The starting design is a 63-residue, three-helix minibinder directed at release factor glutamine methyltransferase from Alphaproteobacteria. All structures and effects described here are computed, and none has been confirmed by experiment.

Target sequence: MKAEPVNPRLAAVVASASRRLAEADIENARRDAMLLMAHLLESDIGIVYREGERELSVNQQAAYEAMIRRRAAREPISHITGHREFWSLDFLVSADVLDPRADSETLIEAALEHVKNGYAPHLILDLGTGSGCLLLALLHELPEATGVGVDVSEAALLLAQKNAVRLGLAERARFIKSSWGEKVTESFDLVISNPPYIPASHIATLQPEVREYDPRLALVGGDDGLDCYRAILADIGRLLRPDGLLLFEVGAGQAPEVGRLMGQSGLCNVRFYRDLAGIERCIAAISGK

Starting design: MTEEELEEARIRLLIIDDDWEDFKKNPAYAKKFLKVKAAYNKGEYNKELDRLLKRLVYSLFNS

Predicted starting complex, target first:
């Protein structure tokens, strides 16, 4: 039995954990060690810089060690912490619902660019809302708006409702079980969706963490990755108000085909938006009605 | 911008600076970061650039 107390400083503990994760072949070992420390301390990753000389308690060290062991075994960060940042907001996540992704912030940026140019949506629909991240980020930015999020998954709707409460947005958000618009009776100023778009044949090429831990229903968009876009667009004329805006997230290389489908559905002013890495990620179109 | 917001921005710049050799491999990321860093250093930092910097850090940790 060791007689001396352990007195590790935050920065040193993170450095040690980073080396252990690197030895376990974790690609972004230091970034992951920092995320787990921020989670432990209920803070942001900046705490490693602000408070690097802070001493961790024995209980804090033990809790951190347990999380590092799980990550070294390749459990995803969001699964370990139960939380994921999106649009600088903290969202609860779960194993049954696809995590928010940084690339999807392109949809929020695209919407706000339209707002900056005089567009003022009051009623927003999020198709396949998942954790609610798109709808709730928009409601956070647009205090006069209200919205509806739909999903086929009851687990997703429960999670989205918890996130709405957590973010103080529950009075302006409703969540409805629906296959796309089937249970939706209103029309909307803005319709937004990040639907499943991975072609079925491409599942084997995904990273092990994605293939093993993410729900398959949230990923696969049929043989060519376009089934969900077709389903949504078949009903878009009913869902979208005159001069209403439709925003889709698209996969790499899909923008031209999705744009064609949107045009065939009677939408106009098709425009593409690139994510921060320069990839076409969002496509926008306006109702011609 | 408050002094607190500017200090948090400084920390975010350091986070990316510490990972710069990997971060700069994407030219679009590099261009955006250098624009934000230059604006910060010139005292021309604003809320729009602050949002961009937060998104760059998020992309680094959620790629």

On binder helix 1, Ile11, Leu14, Ile15 and Asp18 gather around target Tyr49, while Asp19 and Asp22 form salt bridges with target Arg31. Helix 2 and the loop before it rest against target Leu276 and Ala277. On helix 3, binder Arg51 and Arg55 pair with target glutamates, Tyr58 lies against target Phe86 and its neighbours, and Phe61 contacts target Arg31, Met34, Leu35 and Ile45. This design serves as the first lead, and every edit is to the binder.

## Candidate 1

With Ile11Thr and Tyr58Pro, the binder is expected to bind far less tightly than the current lead. It cannot be placed reliably on the target. In the lead, Ile11 rests against target Gly46, Tyr49 and Arg50, while Tyr58 hydrogen-bonds to the backbone of target Glu85 and contacts Phe86, Ala102 and Glu105. Threonine offers less nonpolar surface, and proline removes the aromatic ring and tends to break helices. Either edit could be responsible.

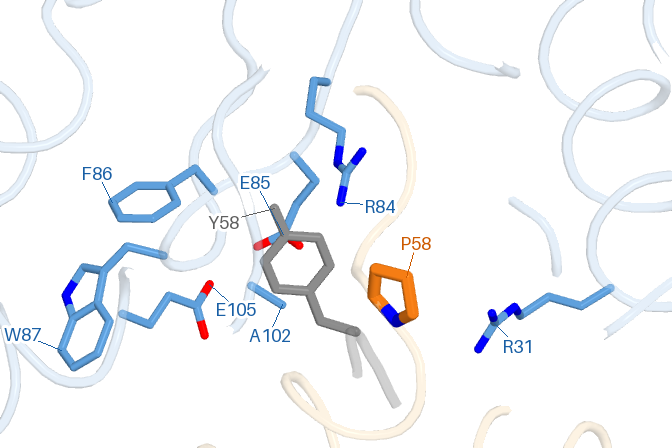
Tyr58Pro with target Arg31, Arg84, Glu85, Phe86, Trp87, Ala102 and Glu105; close-ups show the old side chain in gray, the new one in orange and target residues in blue. Only one of the repeated predictions is pictured each time, with dashes for its possible hydrogen bonds; the description keeps to bonds found in a majority of the models.

## Candidate 2

For Glu48Gln with Arg51Tyr, predicted affinity shows little departure from the current lead. Neither residue at position 48 holds a steady contact. Tyr51 gives up the arginine's salt bridge to target Glu141 and only grazes target Trp87 and Glu109. The bridge appears dispensable, although new hydrogen bonds from binder Tyr58 and Asn62 may compensate.

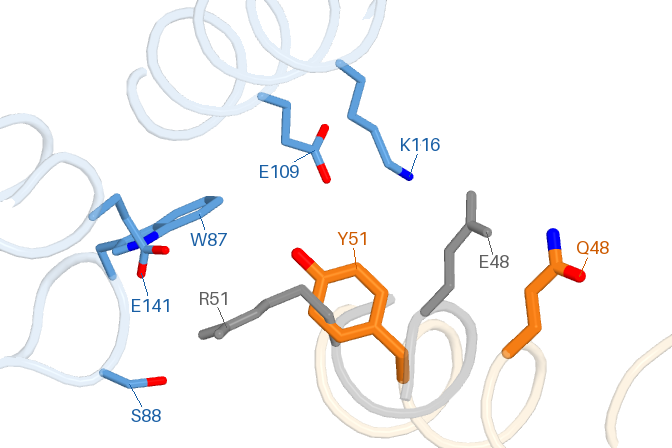
Arg51Tyr and Glu48Gln with target Trp87, Ser88, Glu109, Lys116 and Glu141.

## Candidate 3

With Tyr29Met, the modelled binder grips the target about as well as the current lead. Methionine covers target Leu276 and Ala277 as tyrosine does, and binder Leu56 also settles against target Leu276. This nonpolar patch apparently does not require an aromatic ring.

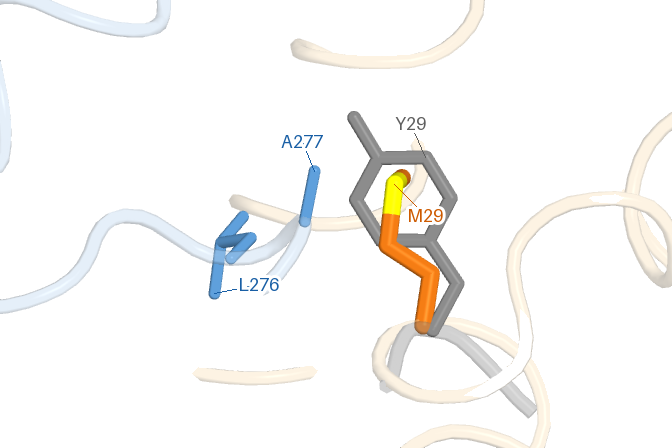
Tyr29Met with target Leu276 and Ala277.

## Candidate 4

Carrying Lys54Gln and Arg55Leu, the binder is essentially unchanged in predicted binding. Position 54 loses only a marginal contact with target Ser88. Arg55 forms salt bridges with target Glu105 and Glu109 and leans on Trp87 and Leu276, whereas leucine hardly reaches this surface. The bridges may contribute little net energy, as is common for charge pairs that must compete with water.

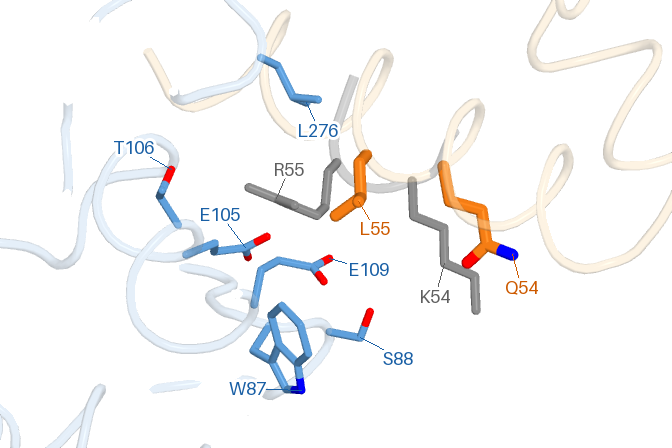
Arg55Leu and Lys54Gln with target Trp87, Ser88, Glu105, Thr106, Glu109 and Leu276.

## Candidate 5

According to the prediction, the Ser63Gly variant binds about as well as the current lead. Neither serine nor glycine at the binder's C-terminus stays in contact with the target, which probably explains the tolerance.

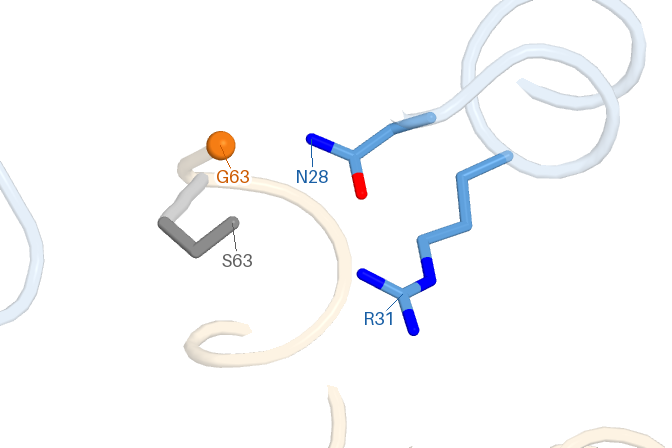
Ser63Gly with target Asn28 and Arg31.

## Candidate 6

With Glu8Lys and Leu14His, the binder is expected to bind much less tightly, and its position on the target becomes uncertain. In the lead, Glu8 forms a salt bridge with target Arg50 while lying near the like charge of target Asp44, and Leu14 rests on target Tyr49. Lysine could repel that arginine, and histidine makes a hydrophobic contact more polar. The two effects cannot be separated.

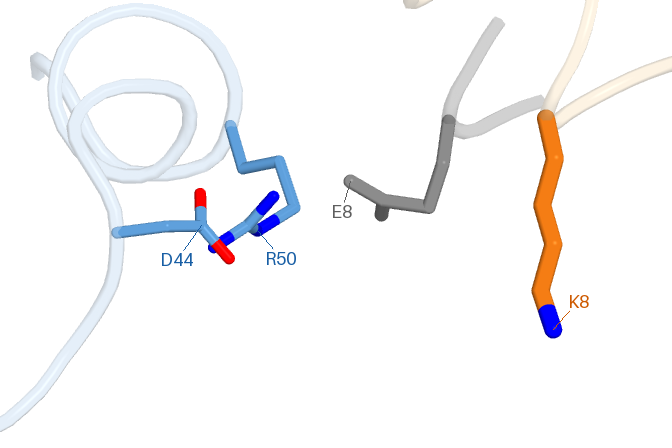
Glu8Lys, laid onto the earlier design's pose, with target Asp44 and Arg50.

## Candidate 7

For Leu14Gly with Arg55Lys, predicted affinity declines sharply from the current lead. No dependable binding arrangement emerges. Glycine removes the side chain that meets target Tyr49 and can destabilize a helix, while lysine retains the charge that suits target Glu105 and Glu109. Since position 55 tolerates leucine in candidate 4, Leu14Gly is the likelier cause, though it is not tested alone.

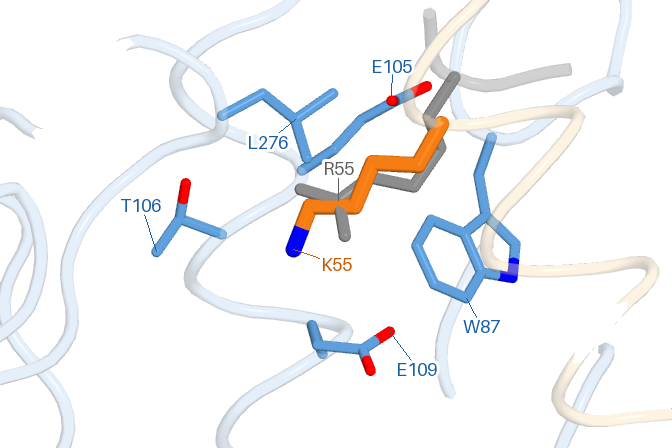
Arg55Lys, laid onto the earlier design's pose, with target Trp87, Glu105, Thr106, Glu109 and Leu276.

## Candidate 8

With Asn26Met and Glu48Trp, the computed grip on the target stays about the same. Methionine cannot reproduce the asparagine's hydrogen bond to the backbone of target Ala277 and loses steady contact. Trp48 lies against target Lys116, where glutamate has no lasting partner. These changes may offset each other, or both may be minor.

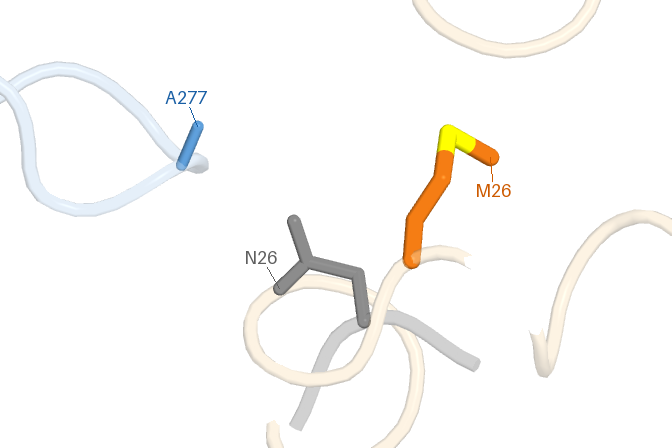
Asn26Met with target Ala277.

## Candidate 9

Carrying Ile11Asn, the binder is severely impaired in predicted binding relative to the current lead. Isoleucine contacts target Gly46, Tyr49 and Arg50, but asparagine keeps only Gly46. The salt bridges from binder Glu8 to target Arg50 and from binder Asp22 to target Arg31 also disappear, and new contacts from binder Ile15 and Tyr58 do not make up the loss. This single edit suggests that a hydrophobic side chain here helps seat helix 1, consistent with candidate 1.

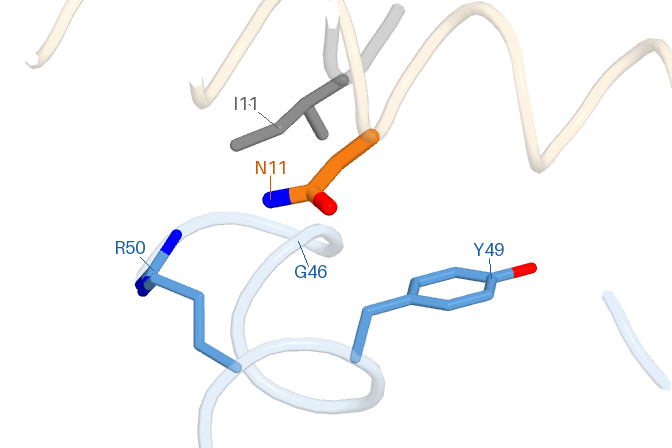
Ile11Asn with target Gly46, Tyr49 and Arg50.

## Candidate 10

The Glu8Asn variant is predicted to bind much as the current lead does. Asparagine only brushes target Arg50, so the salt bridge is gone, but so is the like-charge encounter with target Asp44. The two may cancel. This tolerance casts suspicion on Leu14His in candidate 6, although reversing a charge is harsher than removing it.

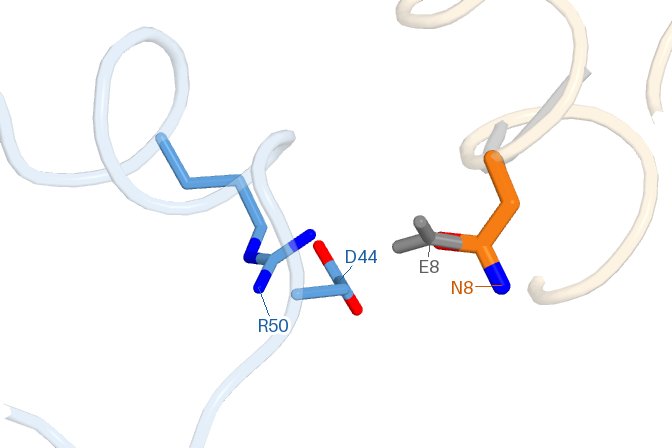
Glu8Asn with target Asp44 and Arg50.

## Candidate 11

With Asp19Glu, the binder is expected to bind more tightly than the current lead. Aspartate forms a salt bridge with target Arg31 alone. Glutamate, longer by one methylene group, bridges to both target Arg30 and Arg31 and also lies along Arg31. The added reach probably suits this pair of positive charges, and the candidate becomes the current lead.

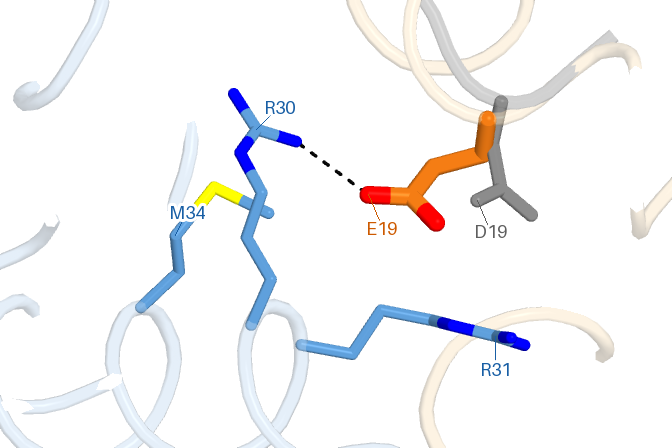
Asp19Glu with target Arg30, Arg31 and Met34.

## Candidate 12

For Asp18Glu, predicted affinity falls below that of the current lead. In this lead, Asp18 forms a salt bridge with target Arg30 and both hydrogen-bonds to and rests on target Tyr49. Glutamate preserves these contacts, but neighbouring binder Glu19 loses its bridge to target Arg30. The longer side chain may compete for that arginine, and a new bridge from binder Glu48 to target Lys116 does not offset the decline. Asp18 is retained.

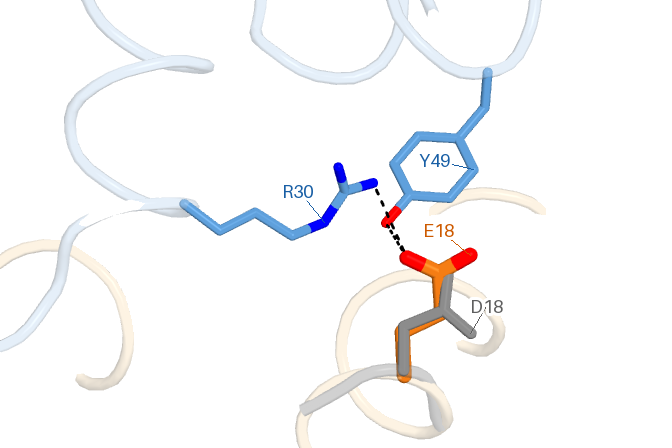
Asp18Glu with target Arg30 and Tyr49.

## Candidate 13

With Tyr29His and Lys32Arg, the modelled binder holds the target about as firmly as the current lead. His29 keeps the contacts with target Leu276 and Ala277 and adds a hydrogen bond to the Ala277 backbone. Arg32 stays against target Leu276 but lacks the lysine's hydrogen bond to its backbone. Binder Asp18 also loses its bridge to target Arg30. Helix 2 again appears to accept different side chains that cover the same patch.

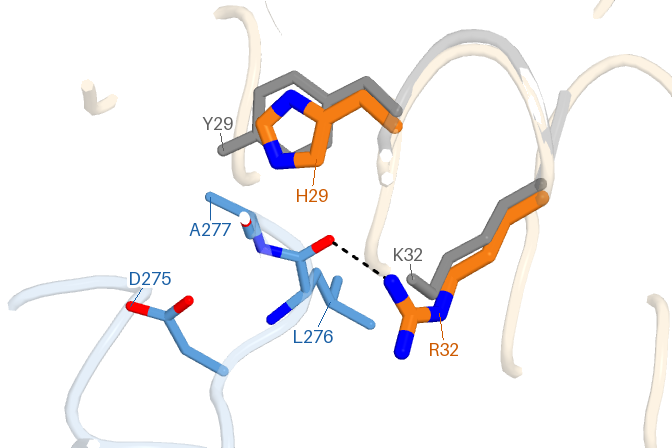
Tyr29His and Lys32Arg with target Asp275, Leu276 and Ala277.

## Candidate 14

Carrying Leu56Met, the binder shows no appreciable change in predicted binding. Both side chains are hydrophobic and only skim target Leu276, so the exchange leaves the interface much as it is.

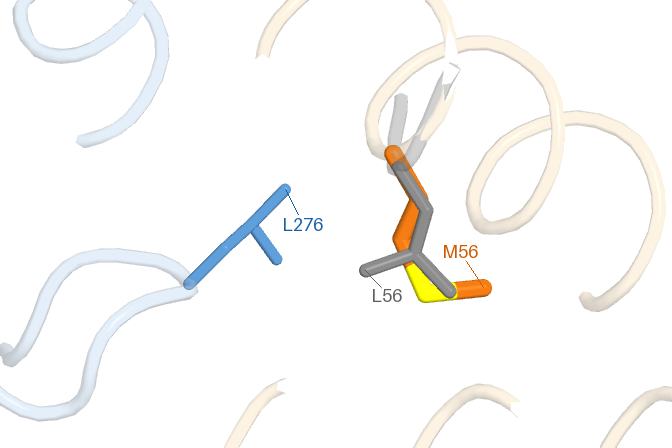
Leu56Met with target Leu276.

## Candidate 15

According to the prediction, the variant with Glu48Asp and Asn62Tyr binds better than the current lead. Asp48 forms a salt bridge with target Lys116, where Glu48 has no steady contact. Tyr62 lacks the backbone hydrogen bond that Asn62 makes to target Arg84, but it stays against that arginine and extends to target Leu35, a hydrophobic partner suited to its ring. Either edit or both may account for the gain, and both are carried forward.

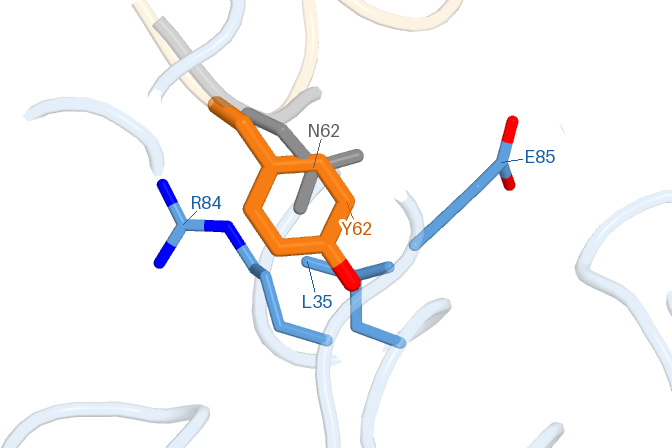
Asn62Tyr with target Leu35, Arg84 and Glu85.

## Final design and target preferences

Candidate 15 is the best design overall, combining Asp19Glu, Glu48Asp and Asn62Tyr. It is predicted to bind better than the starting design, and its interface is modelled with confidence.

Final design: MTEEELEEARIRLLIIDDEWEDFKKNPAYAKKFLKVKAAYNKGEYNKDLDRLLKRLVYSLFYS

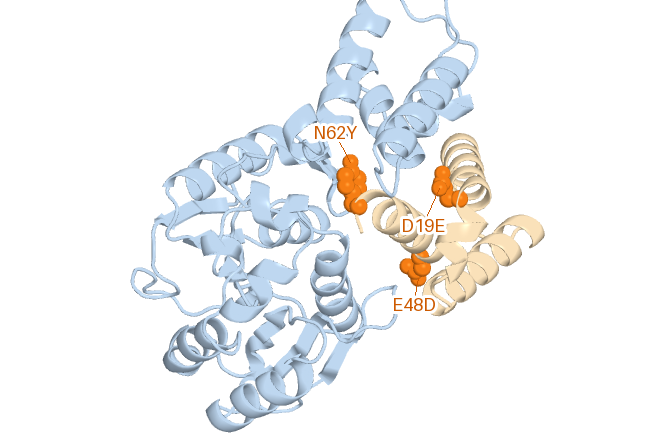
The whole final complex, with the target in pale blue, the binder in pale orange and side chains that differ from the start as orange spheres.

The predictions favor a hydrophobic face on binder helix 1 against target Tyr49. The evidence is clearest for Ile11, with support for Leu14 from paired edits. Beside target Arg30 and Arg31, they favor acidic side chains of specific length: aspartate at binder position 18 and glutamate at 19. On helix 3, they favor Asp48 facing target Lys116 together with Tyr62 against target Leu35 and Arg84. Binder Tyr58 and Phe61 make broad aromatic contacts, although Tyr58 is changed only alongside another edit and Phe61 is untested.

Binder positions 26, 29, 32, 51, 54, 55, 56 and 63 each accept at least one substitution with little predicted effect, as does position 8 when made neutral. The predictions argue against polar replacements for Ile11 and against lengthening Asp18 beside Glu19. With less certainty, they also disfavor histidine or glycine at position 14, lysine at 8 and proline at 58.